# Side-chain swaps in an antibody Fv against Cmr5

The starting design is an antibody Fv modelled against a helical face of Cmr5, a CRISPR type III-B/RAMP module-associated protein from Chloroflexota.

Target sequence: MQTLDQQYSATAYTQVLAIKKEKDYKKYGAMAHKLPILIHTAGLAQALEFVQSRGEPIQKRLIEHLAVTIGQGNTETLLQTVRNTSLSGYIRLTRQILAALLWYKRFAQSILDVDVTEAAGKDEVLS

Starting design: VH: QVQLVQSGAEVKKPGASVKVSCKAFGYTFTKHAIHWVRQAPGQGLEWVGWIHPKFGVTNYAQKFQGRVTMTRDTSISTAYMELSRLRSDDTAVYYCARGSIEIQGLDIWGQGTMVTVSS VL: DIQMTQSPSSVSASVGDRVTIACRASESIYIFLNWYQQRPGKAPQLLIYAASSLQSGVPSRFSGSGSGTDFTLTINSLQPEDFATYYCQQNYGLYYTFGGGTKLEIK

Folding the sequences together gives this model.
């Protein structure tokens, strides 16, 4: 039986590898670096809503991938869970998303060749 | 010049374990996953799993969960596959192959390691 | 797991013939399909990746097509070195799977 971390990392690897074939894959990689910062700054619910309201399609794909990775199925289900859960459930869900994002960040760097400085350029970091 | 070189043939008894090595040459070992694929005599190819050498992340086919362990030593650019509790139907040639992240295919293959499991 | 079905399991052909080999996935794998050639006693070699992209060094008489569930490998004007076993392989799912193989024999 795989640990939760093993499940997260194997799933993230497969999904990020598939993203490399997309035209705008670097934008996905940049969001993988930016999203943990948004979560720490604004909280999980606000960070997810920001990406859903302002993000490009390829960036929203990251939210979909995270939902699958942590067992929420899809973006809609994840958002409903975030909206309706107790405080303890919200804290747990935030920890799960951040644990998954650690792998998405690593693979954004190693597979997509995107790190914080390269992905954003000088003007795009946290813009 | 880019190549994968595997350890030599093994003969094992049922219940034993085998560890096959795969040494990489001519490319950055930590950039690409190493896959393991086996082929029983006269049969097709069967995917066993992969390891990503940079982080040691693994993914095993469900059939092999609990019996296979993939590791690597990045200091010598070498990947390993260990299969435990061997059975006669584990008799096969075991290949390592590089999973290129650019093309997403198994573009470089080792020469294969014959593992024979017999009483 | 995504099952890959190859047909035919074997085919006999002559040098100069055109041969088509089929591969079907049990669910959509989009374009995440590779083809490999294995000559007797040798390790497999990558021919086609992403359904239709030719690997470096592979002769242009090889081509791949398809998307979704149905894929084909075509060999135009067979050469003596093309008599081998051919495998498709999906890399869309979490677990990779190969087709059962198609053995191409000289008539």
């Amino acid at each position: 039986m795989q640990t939760l971390d093993q499940q997260y990392s194997a799933t993230a690897y497969t999904q990020v590898l598939a993203i490399k074939k997309e035209k705008d894959y670097k934008k996905y990689g940049a969001m993988a670096h930016k999203l943990p910062i948004l979560i720490h700054t604004a909280g999980l619910a606000q960070a997810l809503e920001f990406v859903q309201s302002r993000g490009e399609p390829i960036q929203k794909r990251l939210i979909e991938h995270l939902a699958v990775t942590i067992g929420q199925g899809n973006t809609e289900t994840l958002l409903q869970t975030v909206r309706n859960t107790s405080l303890s459930g919200y804290i747990r869900l935030t920890r799960q998303i951040l644990a998954a994002l650690l792998w998405y960040k690593r693979f954004a760097q190693s597979i997509l060749d995107v790190d914080v400085t390269e992905a954003a350029g000088k003007d795009e970091v946290l813009s | 010049q880019v190549q994968l070189v595997q350890s030599g043939a093994e003969v094992k008894k049922p219940g034993a374990s085998v560890k096959v090595s795969c040494k990489a040459f001519g490319y950055t070992f930590t950039k690409h996953a190493i896959h393991w694929v086996r082929q029983a005599p006269g049969q097709g190819l069967e995917w066993v799993g992969w390891i990503h050498p940079k982080f040691g992340v693994t993914n095993y086919a469900q059939k092999f969960q609990g019996r296979v362990t993939m590791t690597r030593d990045t200091s010598i650019s070498t990947a390993y596959m260990e299969l435990s509790r061997l059975r006669s139907d584990d008799t096969a040639v075991y290949y390592c192959a590089r999973g290129s992240i650019e093309i997403q295919g198994l573009d470089i293959w080792g020469q294969g390691t014959m593992v024979t499991v017999s009483s | 797991d995504i099952q890959m079905t190859q047909s035919p399991s074997s085919v006999s052909a002559s040098v100069g013939d055109r041969v088509t080999i089929a591969c079907r996935a049990s669910e959509s794998i989009y374009i995440f399909l590779n083809w490999y050639q294995q000559r007797p006693g040798k390790a497999p070699q990558l021919l086609i990746y992403a359904a239709s992209s030719l690997q470096s060094g592979v002769p242009s008489r090889f081509s791949g097509s398809g998307s979704g569930t149905d894929f084909t490998l075509t060999i135009n004007s067979l050469q003596p070195e093309d008599f081998a076993t051919y495998y498709c392989q999906q890399n869309y799912g979490l677990y990779y799977t190969f087709g059962g193989g198609t053995k191409l024999e000289i008539k």

Every structure here, and every verdict on binding, comes from prediction rather than measurement. Residues are numbered sequentially along each chain, without an antibody numbering scheme.

CDR-H2 supplies much of the interface: heavy W50, H52 and N59 gather around target A10 and Y13, while heavy F55 and V57 together cover target S9, W103, R106 and F107. In CDR-H3, heavy I101 and Q104 meet target L17. Light F32 lies against target A18 and K21, and light L94 reaches target A10.

Each round makes one swap in the running best, and only a predicted improvement is carried forward.

## Round 1: heavy Q104→L

Heavy Q104 hydrogen-bonds to the backbone of target L17 and rests against target L17 and K21. With leucine here, does the antibody bind more or less avidly?

Less avidly, the prediction suggests. The variant has no reliable pose. Leucine's side chain cannot form the hydrogen bond, which probably matters.

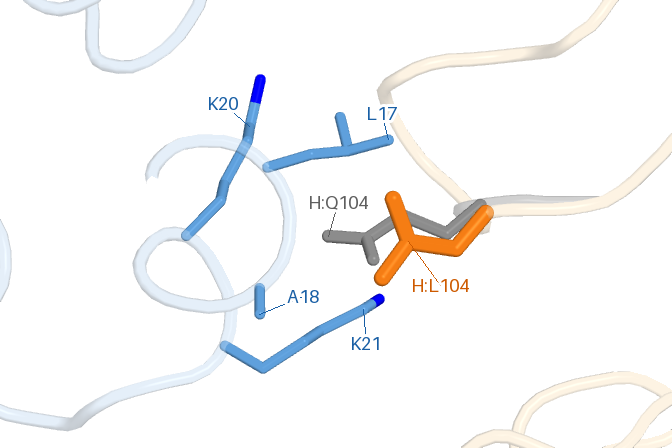
Heavy Q104→L, with the old side chain in gray, the new one in orange, and target L17, A18, K20 and K21 in blue. Throughout, dashed lines are the polar contacts of just the one model drawn; some don't hold up in repeat predictions, and the text doesn't count them.

## Round 2: heavy T58→D

Heavy T58, in CDR-H2, only grazes target A10. Does aspartate make the antibody bind better?

No, it is predicted to bind worse, and its placement becomes uncertain. So faint a contact explains little, though a negative charge may be unwelcome here.

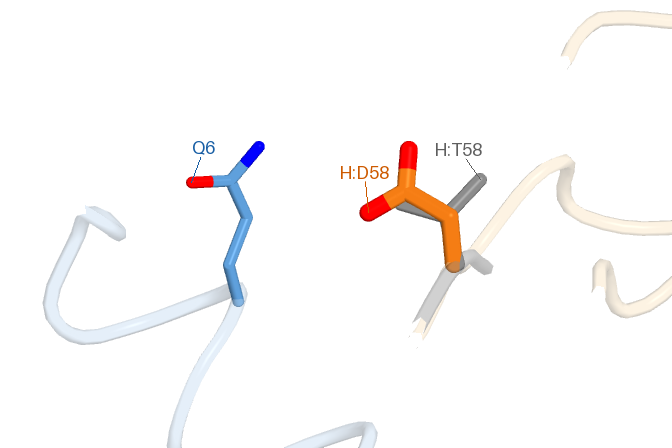
Heavy T58→D near target Q6, with the variant laid onto the earlier pose.

## Round 3: light G93→A

Light G93, in CDR-L3, just brushes target T14. Would one expect the alanine variant to bind less well than the running best?

Yes, weaker binding is expected, and no dependable pose emerges. The loop may need glycine's backbone freedom, or lack room for a methyl group.

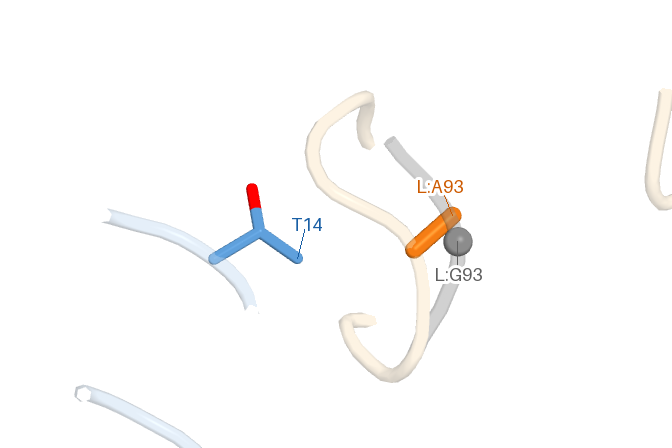
Light G93→A near target T14, overlaid on the earlier pose.

## Round 4: heavy F55→M

Heavy F55 nestles against target W103, R106 and F107. Does methionine impair binding?

Yes, modelled binding is impaired, and the antibody cannot be placed with confidence. A flexible chain probably matches this largely aromatic patch less well than a flat ring does.

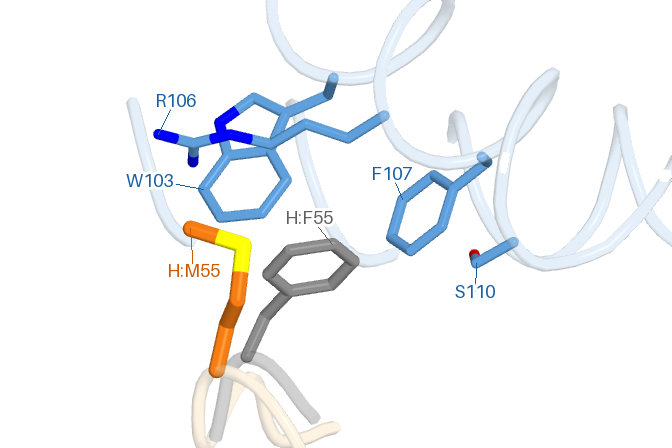
Heavy F55→M on the earlier pose, with target W103, R106, F107 and S110.

## Round 5: heavy E102→Y

Heavy E102, in CDR-H3, makes glancing contact with target K20. After a swap to tyrosine, is binding more or less avid?

Apparently neither: predicted binding is about the same, so glutamate stays. The antibody adopts a different pose, with the tyrosine against target T94, so the result says little about how tyrosine suits the original site.

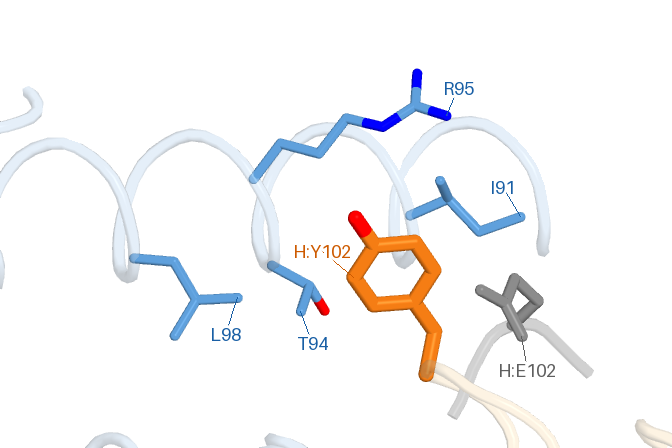
Heavy E102→Y with target I91, T94, R95 and L98, the old binder laid onto the new pose.

## Round 6: light Y96→F

Light Y96, in CDR-L3, scarcely reaches target L17. Does phenylalanine improve binding?

No, computed binding falls, and the pose is unresolved. The target contact does not account for this; perhaps the lost hydroxyl helps organize the antibody's own loops.

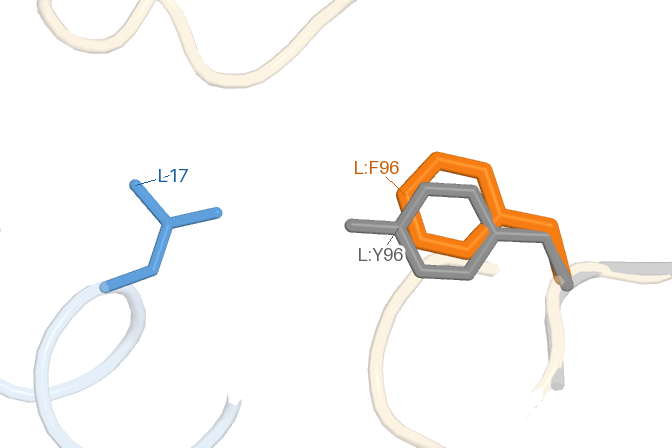
Light Y96→F near target L17, superimposed on the earlier pose.

## Round 7: heavy F55→Y

The ring of heavy F55 sits against target W103, R106 and F107. Is the tyrosine variant expected to bind less well than the running best?

Yes, weaker binding is predicted, with no trustworthy pose. Since methionine also loses ground, the patch seems to prefer a ring without a polar tip, which could be crowded or costly to bury.

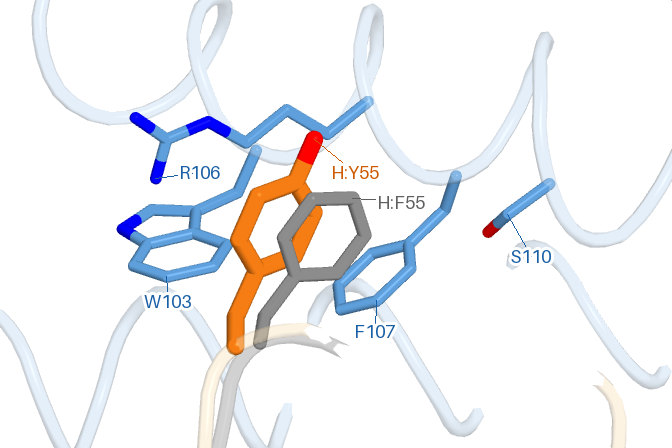
Heavy F55→Y on the earlier pose, beside target W103, R106, F107 and S110.

## Round 8: light F32→Y

Light F32, in CDR-L1, leans on target A18 and K21. Does tyrosine impair binding?

No, it greatly improves predicted binding, and this variant replaces the starting design as the running best. Light Y32 keeps contact with target K21 but no longer A18, while heavy T58 gains a hydrogen bond to target Q6. The new hydroxyl has no evident partner, so the benefit may come from a subtle reseating of the antibody.

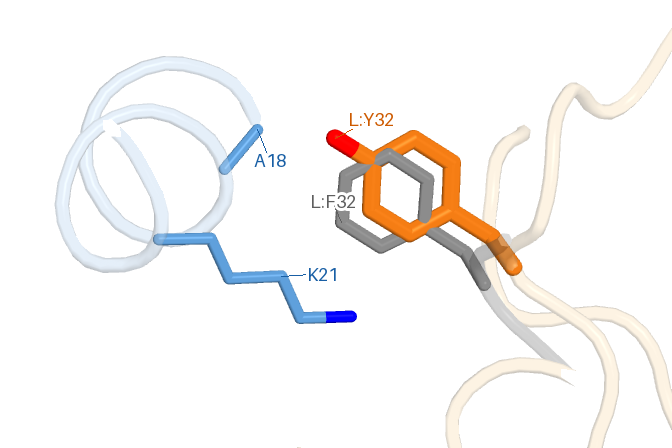
Light F32→Y with target A18 and K21.

## Round 9: light Y92→R

Light Y92, in CDR-L3, skims target T14. With arginine here, does the antibody bind more or less avidly?

Less avidly, by prediction. The arginine finds no lasting partner on the target. The contacts leave the loss unexplained, though the ring may support neighboring loop residues.

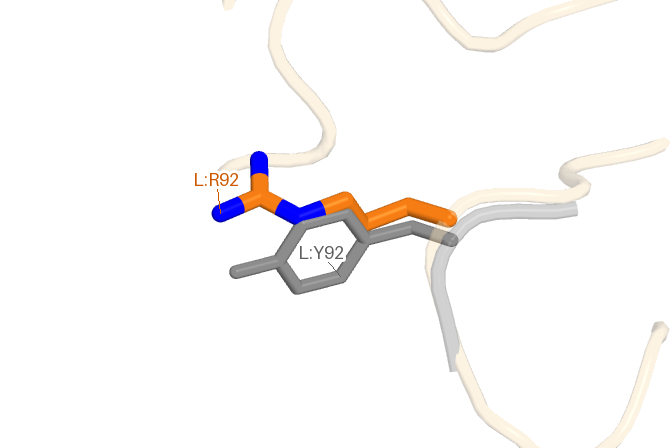
Light Y92→R, with no target residue close enough to draw.

## Round 10: heavy I101→Y

In the running best, heavy I101 presses against target L17 and K20. Does tyrosine make binding better?

No, predicted binding is far worse, and no convincing pose remains. The large ring probably overfills a space suited to isoleucine.

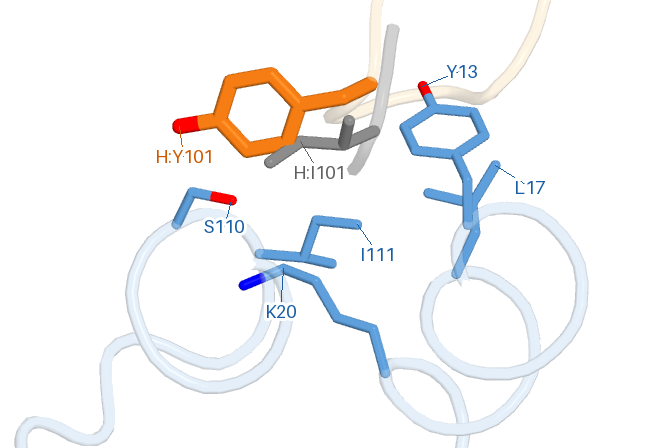
Heavy I101→Y among target Y13, L17, K20, S110 and I111.

## Round 11: heavy Q104→G

Heavy Q104 still lies along target L17 and K21, hydrogen-bonded to the former's backbone. Should the glycine variant bind less well than the running best?

Yes, far weaker binding is expected, and the pose is uncertain. Glycine gives up both side-chain packing and the hydrogen bond. Together with the leucine result, this suggests that the site needs glutamine's reach and its amide.

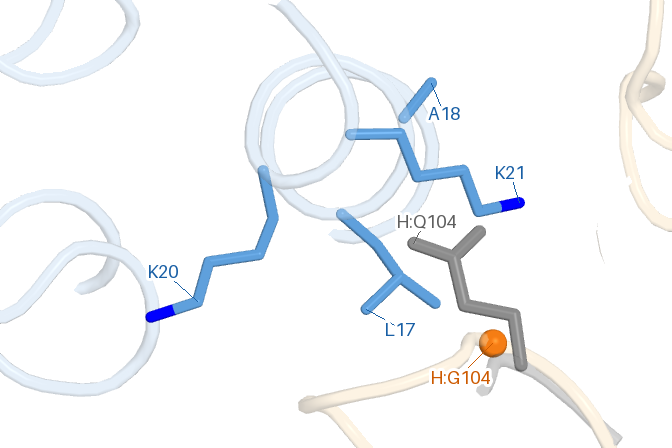
Heavy Q104→G with target L17, A18, K20 and K21.

## Round 12: heavy I101→L

Heavy I101 contacts target L17 and K20. Does its isomer, leucine, impair binding?

Yes, computed binding is severely impaired. Leucine still meets target L17, and touches target I111 in place of K20, which hardly explains so large a drop. With tyrosine also disfavored, isoleucine's compact, β-branched shape may be what counts.

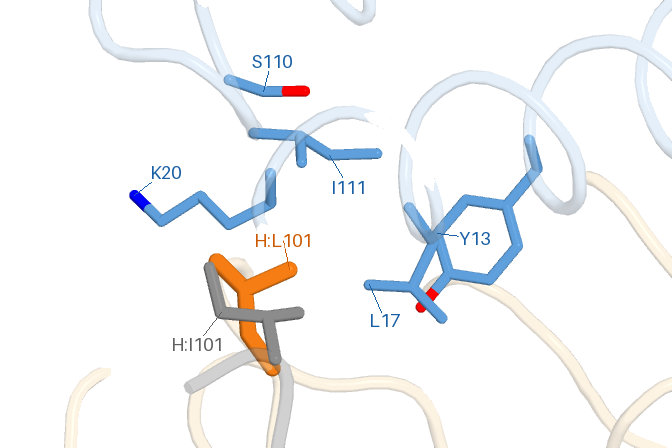
Heavy I101→L among target Y13, L17, K20, S110 and I111.

## Round 13: light I31→D

Light I31, in CDR-L1, has no consistent contact with the target. After a swap to aspartate, is binding more or less avid?

More avid, the prediction suggests, and the swap joins light Y32 in the running best. Light D31 forms a salt bridge with target K21. Light Y32 regains target A18, while heavy T58 loses its hydrogen bond to target Q6. The new charge pair is the likely source of the gain.

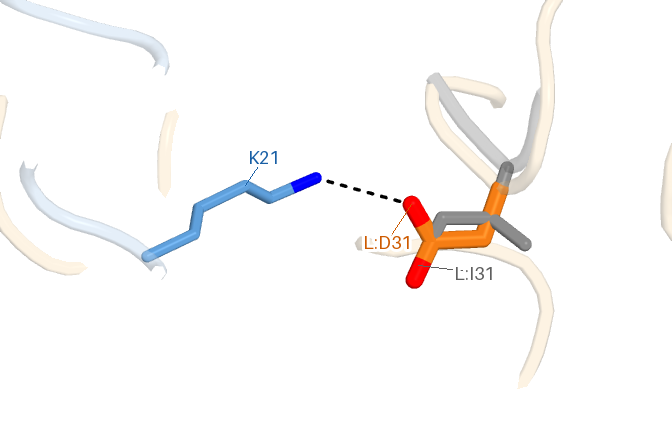
Light I31→D with target K21.

## Round 14: heavy K31→Q

Heavy K31, in CDR-H1, has no stable partner on the target in the running best. Does glutamine make the antibody bind better?

No, modelled binding drops sharply, with no reliable placement. The contacts offer no explanation, but the lysine's charge may attract nearby target D113.

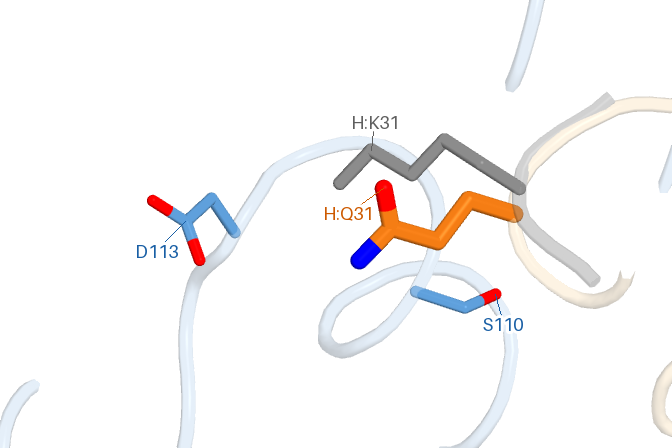
Heavy K31→Q with target S110 and D113.

## Round 15: heavy H52→Y

Heavy H52 rests on target Y13. Would one expect tyrosine to weaken binding?

No, far better binding is expected, and this variant becomes the running best. Heavy Y52 keeps target Y13, extends to target F107 and S110, and hydrogen-bonds to that serine. Heavy K54 and F55 also gain contact with target S110. The longer side chain appears to bridge neighboring helices, anchored by its hydroxyl.

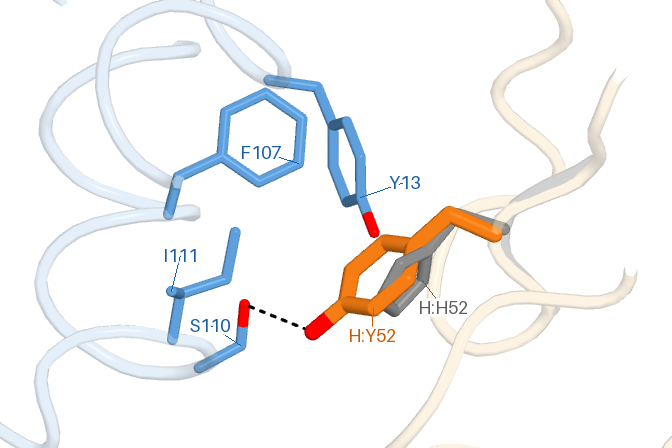
Heavy H52→Y with target Y13, F107, S110 and I111.

## Round 16: heavy T58→F

Heavy T58 makes only marginal contact with target A10. Does phenylalanine impair binding?

No, predicted binding is about the same, so threonine stays. Heavy F58 lies against target Q6 and hydrogen-bonds to it through its own backbone, and heavy V57 picks up target F107. Extra contacts do not guarantee a predicted gain, although this position seems to tolerate a ring better than aspartate's charge.

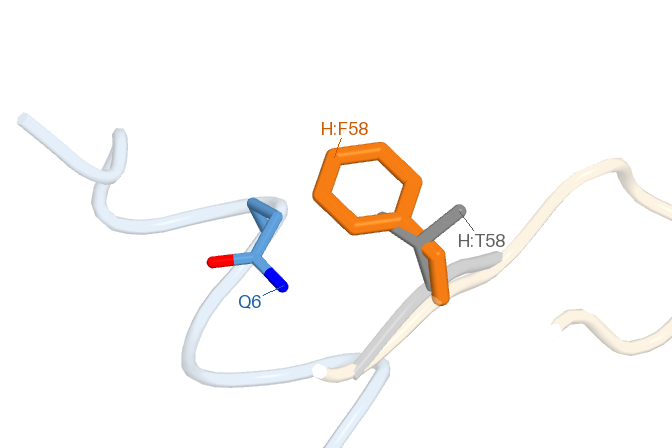
Heavy T58→F with target Q6.

## The design with light F32→Y, light I31→D and heavy H52→Y

The best design overall comes from round 15 and carries these three swaps. It is predicted to bind far better than the start, with a confidently modelled interface.

Final design: VH: QVQLVQSGAEVKKPGASVKVSCKAFGYTFTKHAIHWVRQAPGQGLEWVGWIYPKFGVTNYAQKFQGRVTMTRDTSISTAYMELSRLRSDDTAVYYCARGSIEIQGLDIWGQGTMVTVSS VL: DIQMTQSPSSVSASVGDRVTIACRASESIYDYLNWYQQRPGKAPQLLIYAASSLQSGVPSRFSGSGSGTDFTLTINSLQPEDFATYYCQQNYGLYYTFGGGTKLEIK

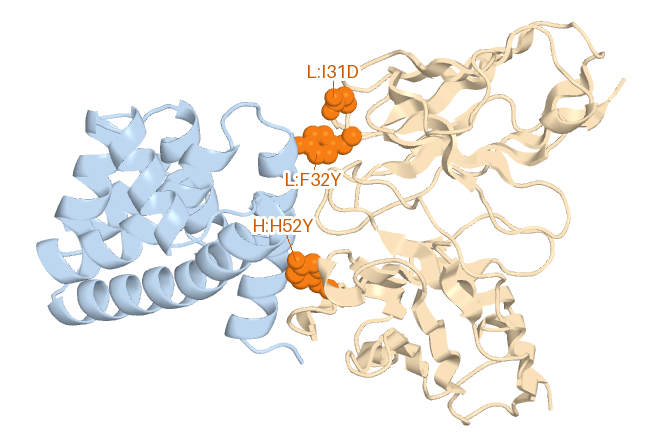
The whole final complex, with the target in pale blue, the binder in pale orange and side chains that differ from the start as orange spheres.

## What this target wants from a binder

The predictions favor an aromatic CDR-H2: tryptophan at heavy 50 over target A10 and Y13, tyrosine at heavy 52 reaching target S110, and phenylalanine at heavy 55 against target W103, R106 and F107. Around target L17, they favor isoleucine at heavy 101 and a hydrogen-bonding glutamine at heavy 104, with tyrosine at light 32 covering target A18 and K21.

Complementary charges border this core. In the final model, light D31 pairs with target K21, heavy E102 with target K20, and heavy K31 with target D113, although replacing heavy E102 in the starting design changes the pose with little effect on predicted binding.

The predictions argue against even conservative swaps at heavy 55 and 101, removing the amide at heavy 104, neutralizing heavy 31, or placing aspartate at heavy 58. They also favor keeping light Y92, G93 and Y96, however little these touch the target.